# Substitutions in a minibinder against a VapC family toxin

The target was a type II toxin-antitoxin system VapC family toxin from Propionibacterium freudenreichii.

Target sequence: MSRDKLRVAADACCFLSIITGKDDAQTCVSLLDGAWDGSFQLVESPAILVEVLPRHPCDGGSGKRQTILAMLESKHIEYVDLTNMTARLAADLSTHYSHIHGMDAVHLATAIKGGADFFVTQNIHDFPMGERVQGVEIVTPETAVERLYGEPELPFD

Starting minibinder: MKKKKEFYERLLEKFIERFKKAKDPDEKARIAFKLLVLANILANFDGDDSFVIEADEAIKELQ

Structure prediction before any mutation:
């Protein structure tokens, strides 16, 4: 029973960090690099497209837009449909966790429905960091890298 | 510091060359998002987005 890759869901902030070069961008690149290497399966809500694409629509660089599209439309991302059942779960999560709302709840519900082992976020104030929610452990990008690779510092190689 | 910026400048040049040589679209996409991050890191040193423009031009010309 060694055929199961770890499944990792990341919220929009990880992609936005890569796009802006801010916050923990290098760690987020290292994480995404592992999805390309097949080290784990990246699982996402299509809502990521809504959150990320409008931030940089036509702001001067067609190469930047092409890069964002290639990242988000990659075959390495398994998109989990936002069904009525996922939406109900998101609403239930918002009821149970008073700081999880809207798209945050959608992303966590998607992680749960997608069978994610980890949900990766930089929003440490709103999510119950380190807790396991219906089988999904909520972690920072740095912790995710440590769990997946065993080493937290994986710069560009 | 200038040494740290120069390090990232050389990395950017290296990855631009790798992007130009790559044939597999999946590999090109992988290199492209690294170029985006490097360019933005360089822009953060002094607010100069010339490296962002350079990376954008390299990616655009090869697609």
């Amino acid at each position: 029973m060694s055929r199961d890759k770890l499944r990792v869901a990341a919220d929009a902030c990880c992609f936005l960090s890569i796009i802006t070069g801010k916050d923990d961008a290098q760690t987020c690149v290292s994480l995404l690099d592992g999805a390309w290497d097949g080290s784990f399966q990246l699982v996402e809500s299509p809502a990521i497209l809504v959150e990320v694409l409008p931030r940089h629509p036509c702001d001067g660089g067609s190469g930047k837009r092409q890069t964002i599209l290639a990242m988000l439309e990659s075959k390495h991302i398994e998109y989990v449909d936002l069904t009525n059942m996922t939406a109900r779960l998101a609403a239930d999560l918002s009821t149970h966790y008073s700081h999880i709302h809207g798209m945050d709840a959608v992303h966590l519900a998607t992680a749960i429905k997608g069978g994610a082992d980890f949900f990766v976020t930089q929003n440490i104030h709103d999510f119950p960091m380190g807790e396991r929610v219906q089988g999904v452990e909520i972690v920072t990008p740095e912790t995710a890298v440590e769990r997946l690779y065993g080493e937290p510092e994986l710069p560009f190689d | 510091m200038k040494k740290k910026k120069e390090f990232y400048e050389r990395l950017l040049e290296k990855f631009i060359e790798r992007f130009k040589k790559a044939k597999d679209p999946d590999e090109k996409a992988r290199i492209a998002f690294k170029l985006l991050v490097l360019a933005n890191i360089l822009a953060n040193f002094d607010g100069d987005d010339s490296f962002v423009i350079e990376a954008d031009e390299a990616i655009k010309e090869l697609q």

All structures and effects described here were predicted by computation, and none was measured experimentally.

## 1. A32L

The substitution A32L was expected to hurt binding. In the binder's second helix, alanine had rested against target T67, but with leucine the complex could not be modelled reliably. The larger side chain probably lacked room.

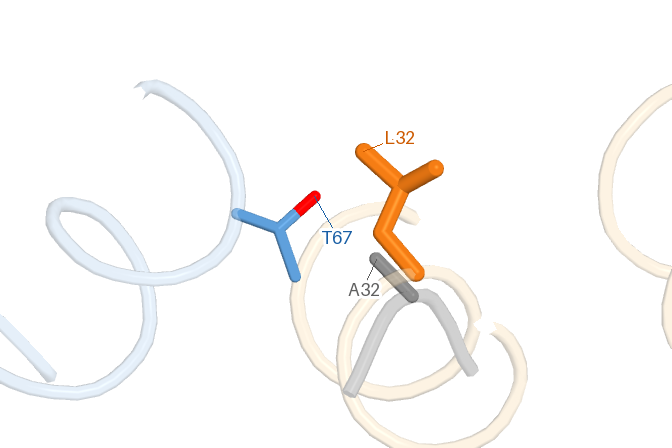
A32L near target T67, with the old side chain gray, the new one orange and target residues blue. Here and below, any dashes link polar atoms that lie close in one sampled model; the discussion ignores those that don't recur across predictions.

## 2. F33I

F33I, at the next position, was expected to help. Phenylalanine had lain against target V29, L32 and W36. Isoleucine kept L32 and W36, left V29 and reached T67 and M71, while binder R30 gained packing and a backbone hydrogen bond with target D33. The compact, branched side chain may have fitted this largely hydrophobic patch better. This variant became the working design.

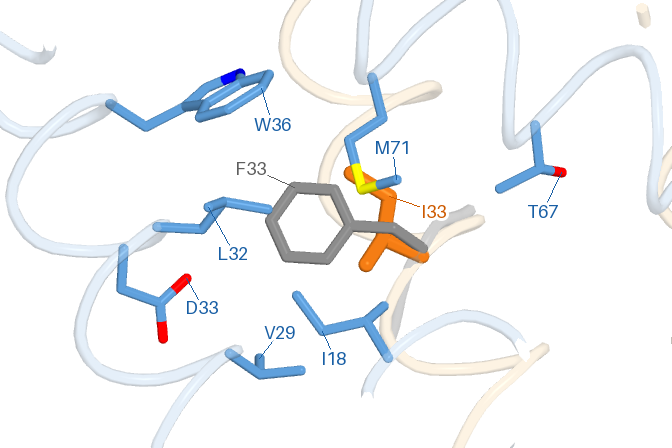
F33I among target V29, L32, W36, T67 and M71.

## 3. D56H

In the third helix, D56H was expected to hurt. Aspartate had hydrogen-bonded to the backbone of target G63 and K64, whereas histidine left the binder's placement uncertain. A small carboxylate readily accepts bonds from backbone amides, an arrangement that a bulkier, mostly neutral ring may not have reproduced.

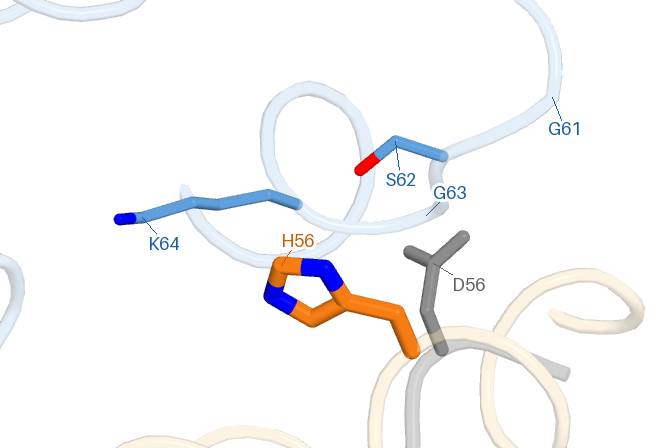
D56H beside target G61, S62, G63 and K64.

## 4. I33L

I33L was expected to weaken binding. Leucine retained target T67 and M71 but exchanged L32 and W36 for I18. Binder D26 also lost its hydrogen bonds to target W36 and H76, forming a salt bridge with K75 instead. Since the two side chains are isomers, shape seemed to matter beyond hydrophobicity, and isoleucine stayed.

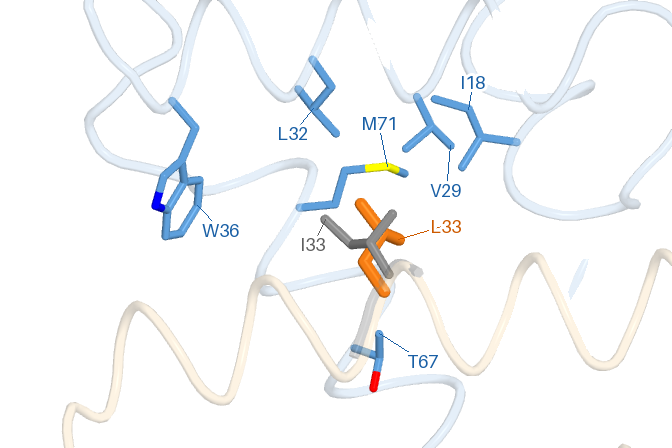
I33L among target I18, L32, W36, T67 and M71.

## 5. D26N

For D26N, in the second helix, the expected effect was to hurt binding. Aspartate had packed against target W36 and hydrogen-bonded to W36 and H76. Asparagine is similar in size but neutral, and it yielded no dependable model of the complex, suggesting that the carboxylate itself mattered.

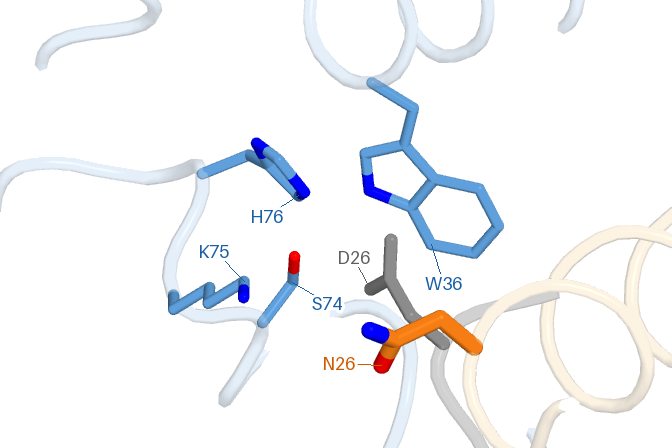
D26N near target W36, K75 and H76.

## 6. R30Q

R30Q was expected to hurt severely. This second-helix arginine had formed salt bridges with target D33 and D37, bonded to the D33 backbone and lain against W36. With glutamine, no clear binding arrangement emerged. Shorter and uncharged, it presumably could not satisfy this acidic patch.

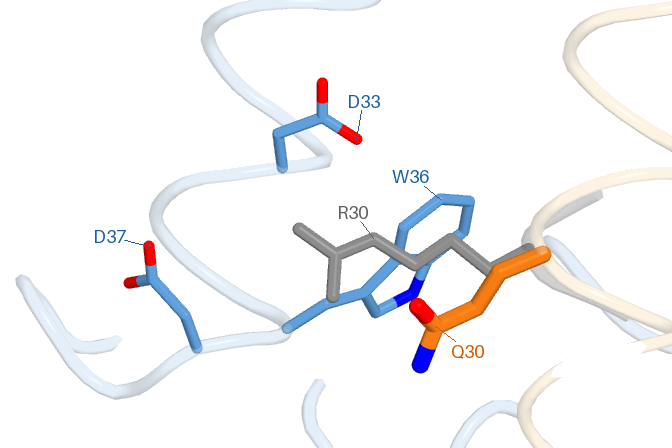
R30Q facing target D33, W36 and D37.

## 7. D26T

This step tried D26T, which was expected to hurt. The interface became uncertain, so no counterpart to aspartate's bonds with target W36 and H76 could be identified. Threonine, like asparagine, is polar but neutral, which strengthened the inference that polarity alone was insufficient.

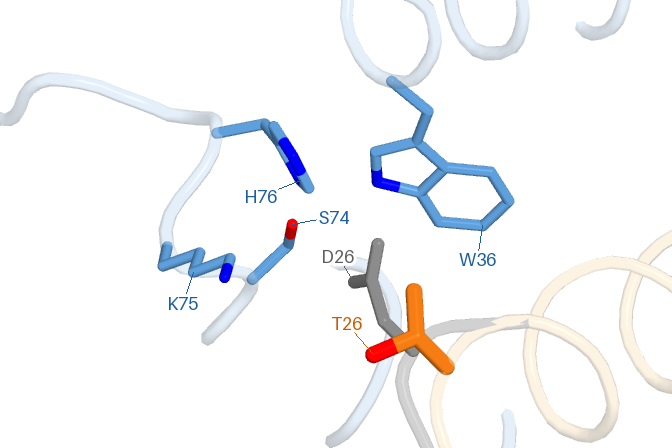
D26T near target W36, K75 and H76.

## 8. K60R

K60R was expected to make little difference. The third-helix lysine had touched target S62, while arginine found no lasting partner, and binder R30 stopped packing against target D33. The lysine's contact therefore appeared dispensable, although the working design kept it.

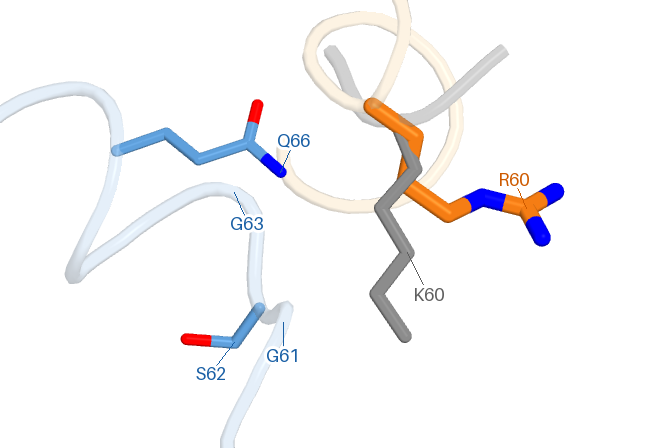
K60R near target G61, S62, G63 and Q66.

## 9. D26T+L36W

Together, D26T+L36W were expected to hurt greatly. The aspartate that bonded to target W36 and H76 was removed, as was the second-helix leucine lying against target K64, and the binder could no longer be placed reliably. The penalty exceeded that of D26T alone, suggesting that tryptophan added crowding, though L36W was never tried by itself.

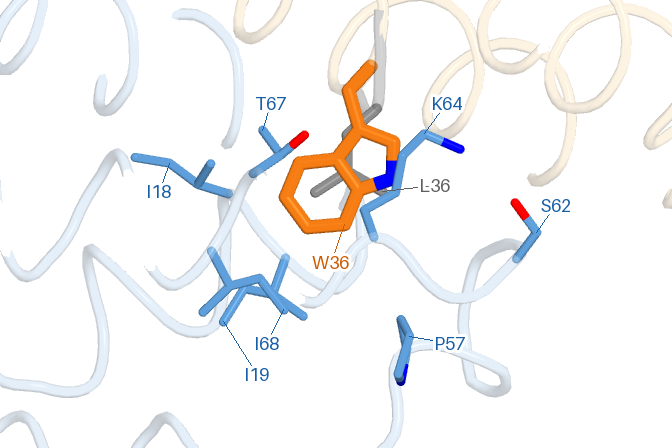
L36W among target I19, K64, T67 and I68.

## 10. N40Y

Further along the second helix, N40Y was expected to hurt. Asparagine had only grazed target I19, T20 and G21, yet tyrosine gave no trustworthy complex. Such light contacts did not explain the loss, though the ring may have been too large to sit so near the target's backbone.

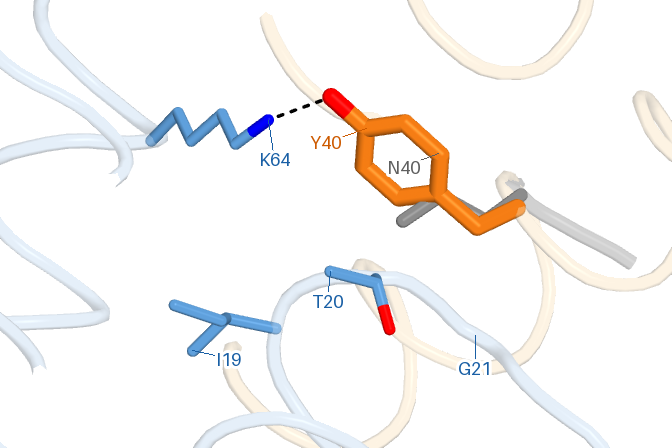
N40Y beside target I19, T20, G21 and K64.

## 11. A32V

A32V was expected to hurt binding substantially. Alanine's contact with target T67 gave way to an unresolved interface, as it had with leucine. Both results suggested a tight space. Valine's greater penalty may have reflected its branching close to the backbone, which also suits helices poorly.

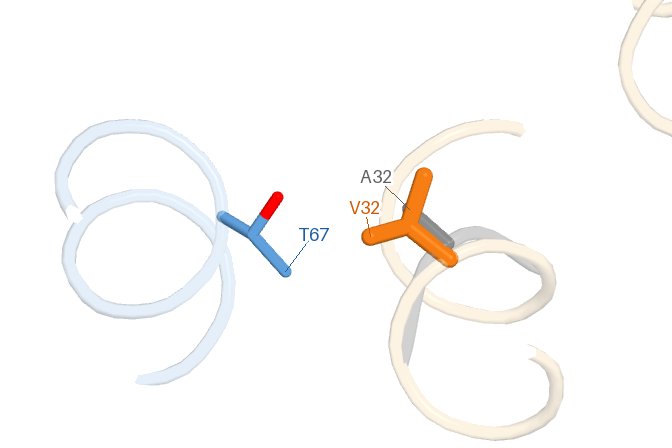
A32V next to target T67.

## 12. A29L

The expected effect of A29L, in the second helix, was neutral. Alanine had just brushed target A70, whereas leucine packed against both T67 and A70. However, binder A32 lost target T67, binder I33 lost target W36, and binder D26 lost its backbone hydrogen bond to W36. Gains and losses may have cancelled, and the substitution was not retained.

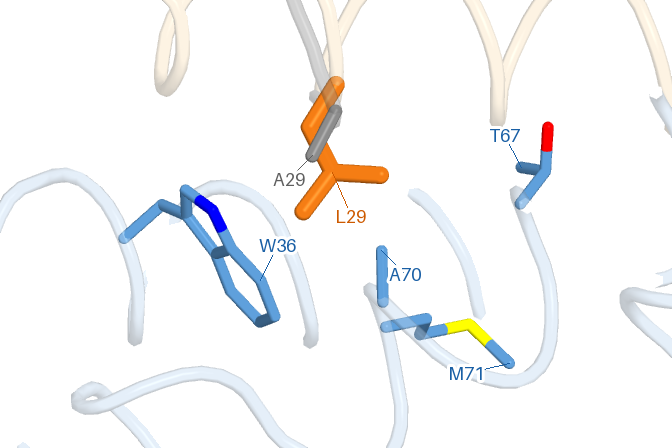
A29L near target W36, T67, A70 and M71.

## 13. A29D+A32L

The pair A29D+A32L was expected to hurt considerably. The alanines had sat by target A70 and T67, respectively, and without them no credible complex was obtained. Because A32L alone had cost less, aspartate probably added a penalty, perhaps by placing charge against a surface unable to compensate it.

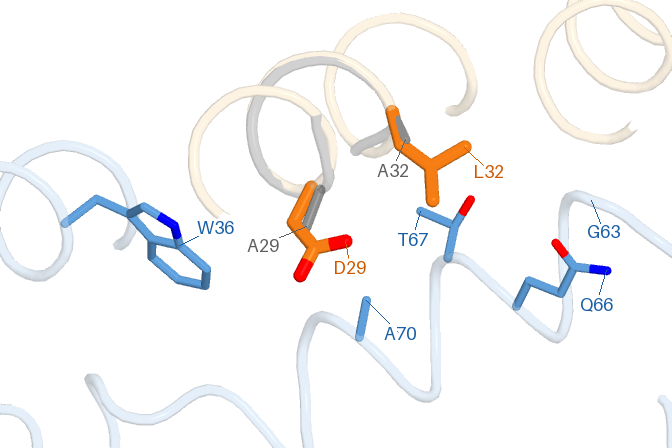
A29D+A32L laid onto the earlier design's pose, near target W36, Q66, T67 and A70.

## 14. F7Y+I59L

F7Y+I59L was expected to help. In the first helix, neither aromatic residue at position 7 touched the target consistently, and in the third, leucine packed against target G63 just as isoleucine had. Elsewhere, binder K14 gained a salt bridge with target D157, binder D26 packed against target H76, and binder L62 met target T67, which binder A32 and I33 left. A subtle repositioning may have been responsible, but neither substitution could be credited separately. Both entered the working design.

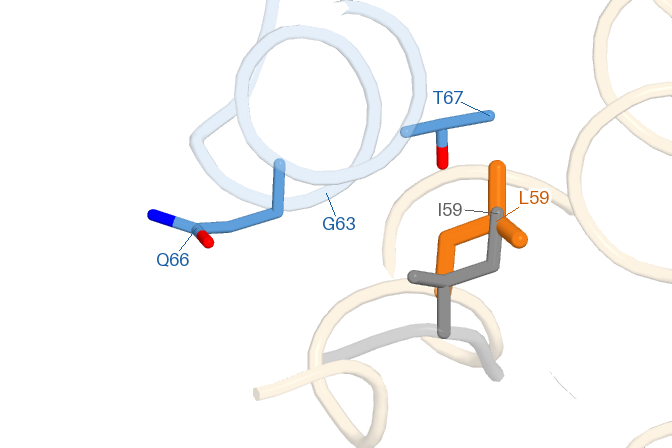
I59L near target G63, Q66 and T67.

## 15. N44W+D56S

A large loss was expected from N44W+D56S. The second-helix asparagine had hydrogen-bonded to the backbone of target T20 and G21 and touched K22; tryptophan kept only the T20 bond. Serine merely skimmed target G63, giving up aspartate's backbone bonds to G63 and K64 and its packing against G61. The salt bridge from binder K14 to target D157 also disappeared. Lost backbone bonding was a plausible cause, although each substitution's share was unknown.

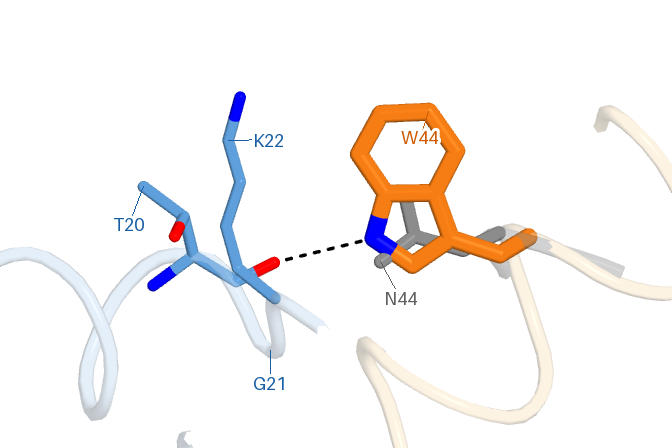
N44W beside target T20, G21 and K22.

## 16. V37T

V37T, in the second helix, was expected to help. Valine had packed against target I18 and V29. Threonine kept V29, added F156 and hydrogen-bonded to the I18 backbone. With a hydroxyl replacing one methyl group, it apparently supplied a polar partner while preserving valine's shape. It was carried into the working design.

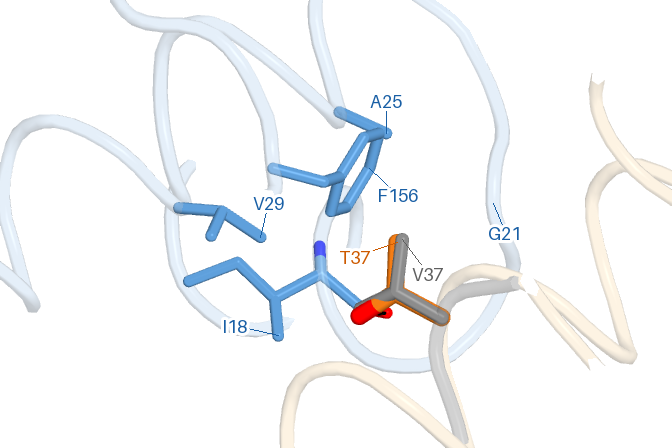
V37T among target I18, V29 and F156.

## 17. K34Y+I41R

K34Y+I41R, both in the second helix, were expected to hurt. Tyrosine kept lysine's contact with target V29, but replaced the D33 salt bridge with a hydrogen bond and packing, and lost both packing and backbone bonding with F156. Arginine exchanged isoleucine's contacts with target G21 and F156 for a hydrogen bond to Q26. Binder K14 also lost target D157, and binder D56 lost target G61. A looser hold on the target's C-terminal tail may have explained the result, which could not be assigned to either substitution alone.

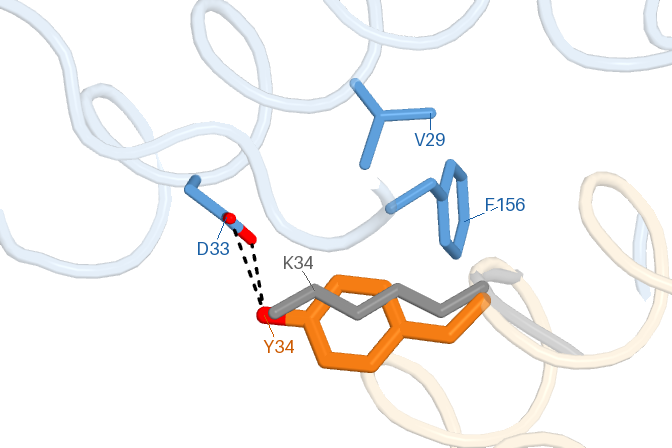
K34Y near target V29, D33 and F156.

## The resulting design

The best design came from step 16 and carried F7Y+F33I+V37T+I59L. It was predicted to bind far better than the starting design, with a confidently modelled interface.

Final sequence: MKKKKEYYERLLEKFIERFKKAKDPDEKARIAIKLLTLANILANFDGDDSFVIEADEALKELQ

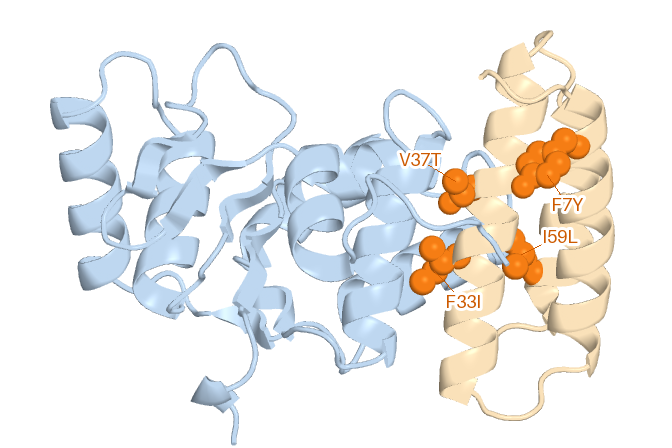
The final complex, with the target pale blue, the binder pale orange and side chains differing from the start as orange spheres.

## What the predictions favored

The binder's second helix carried most of the interface. The predictions favored aspartate at position 26 for target W36 and H76, and arginine at 30 for the acidic target residues D33 and D37. At 33, isoleucine was preferred to phenylalanine or leucine against target L32, W36 and M71. At 37, threonine combined packing with a bond to the target's I18 backbone.

Small polar side chains appeared to suit the target's exposed backbone: binder N40 at I19, binder N44 at T20 and G21, and binder D56 at G63 and K64. Target F156 was surrounded by binder L11, F15, K34, T37, L38 and I41, while binder K14 and K34 paired with target D157 and D33, respectively. The evidence for K34, I41 and N44 came from paired substitutions, as did that for Y7 and L59.

The predictions argued against removing the charge at binder positions 26 or 30, enlarging A32, and placing bulky rings at 40 or 56. Less certainly, they disfavored tryptophan at 36 or 44 and aspartate at 29. Leucine at 29 and arginine at 60 were tolerated without expected benefit.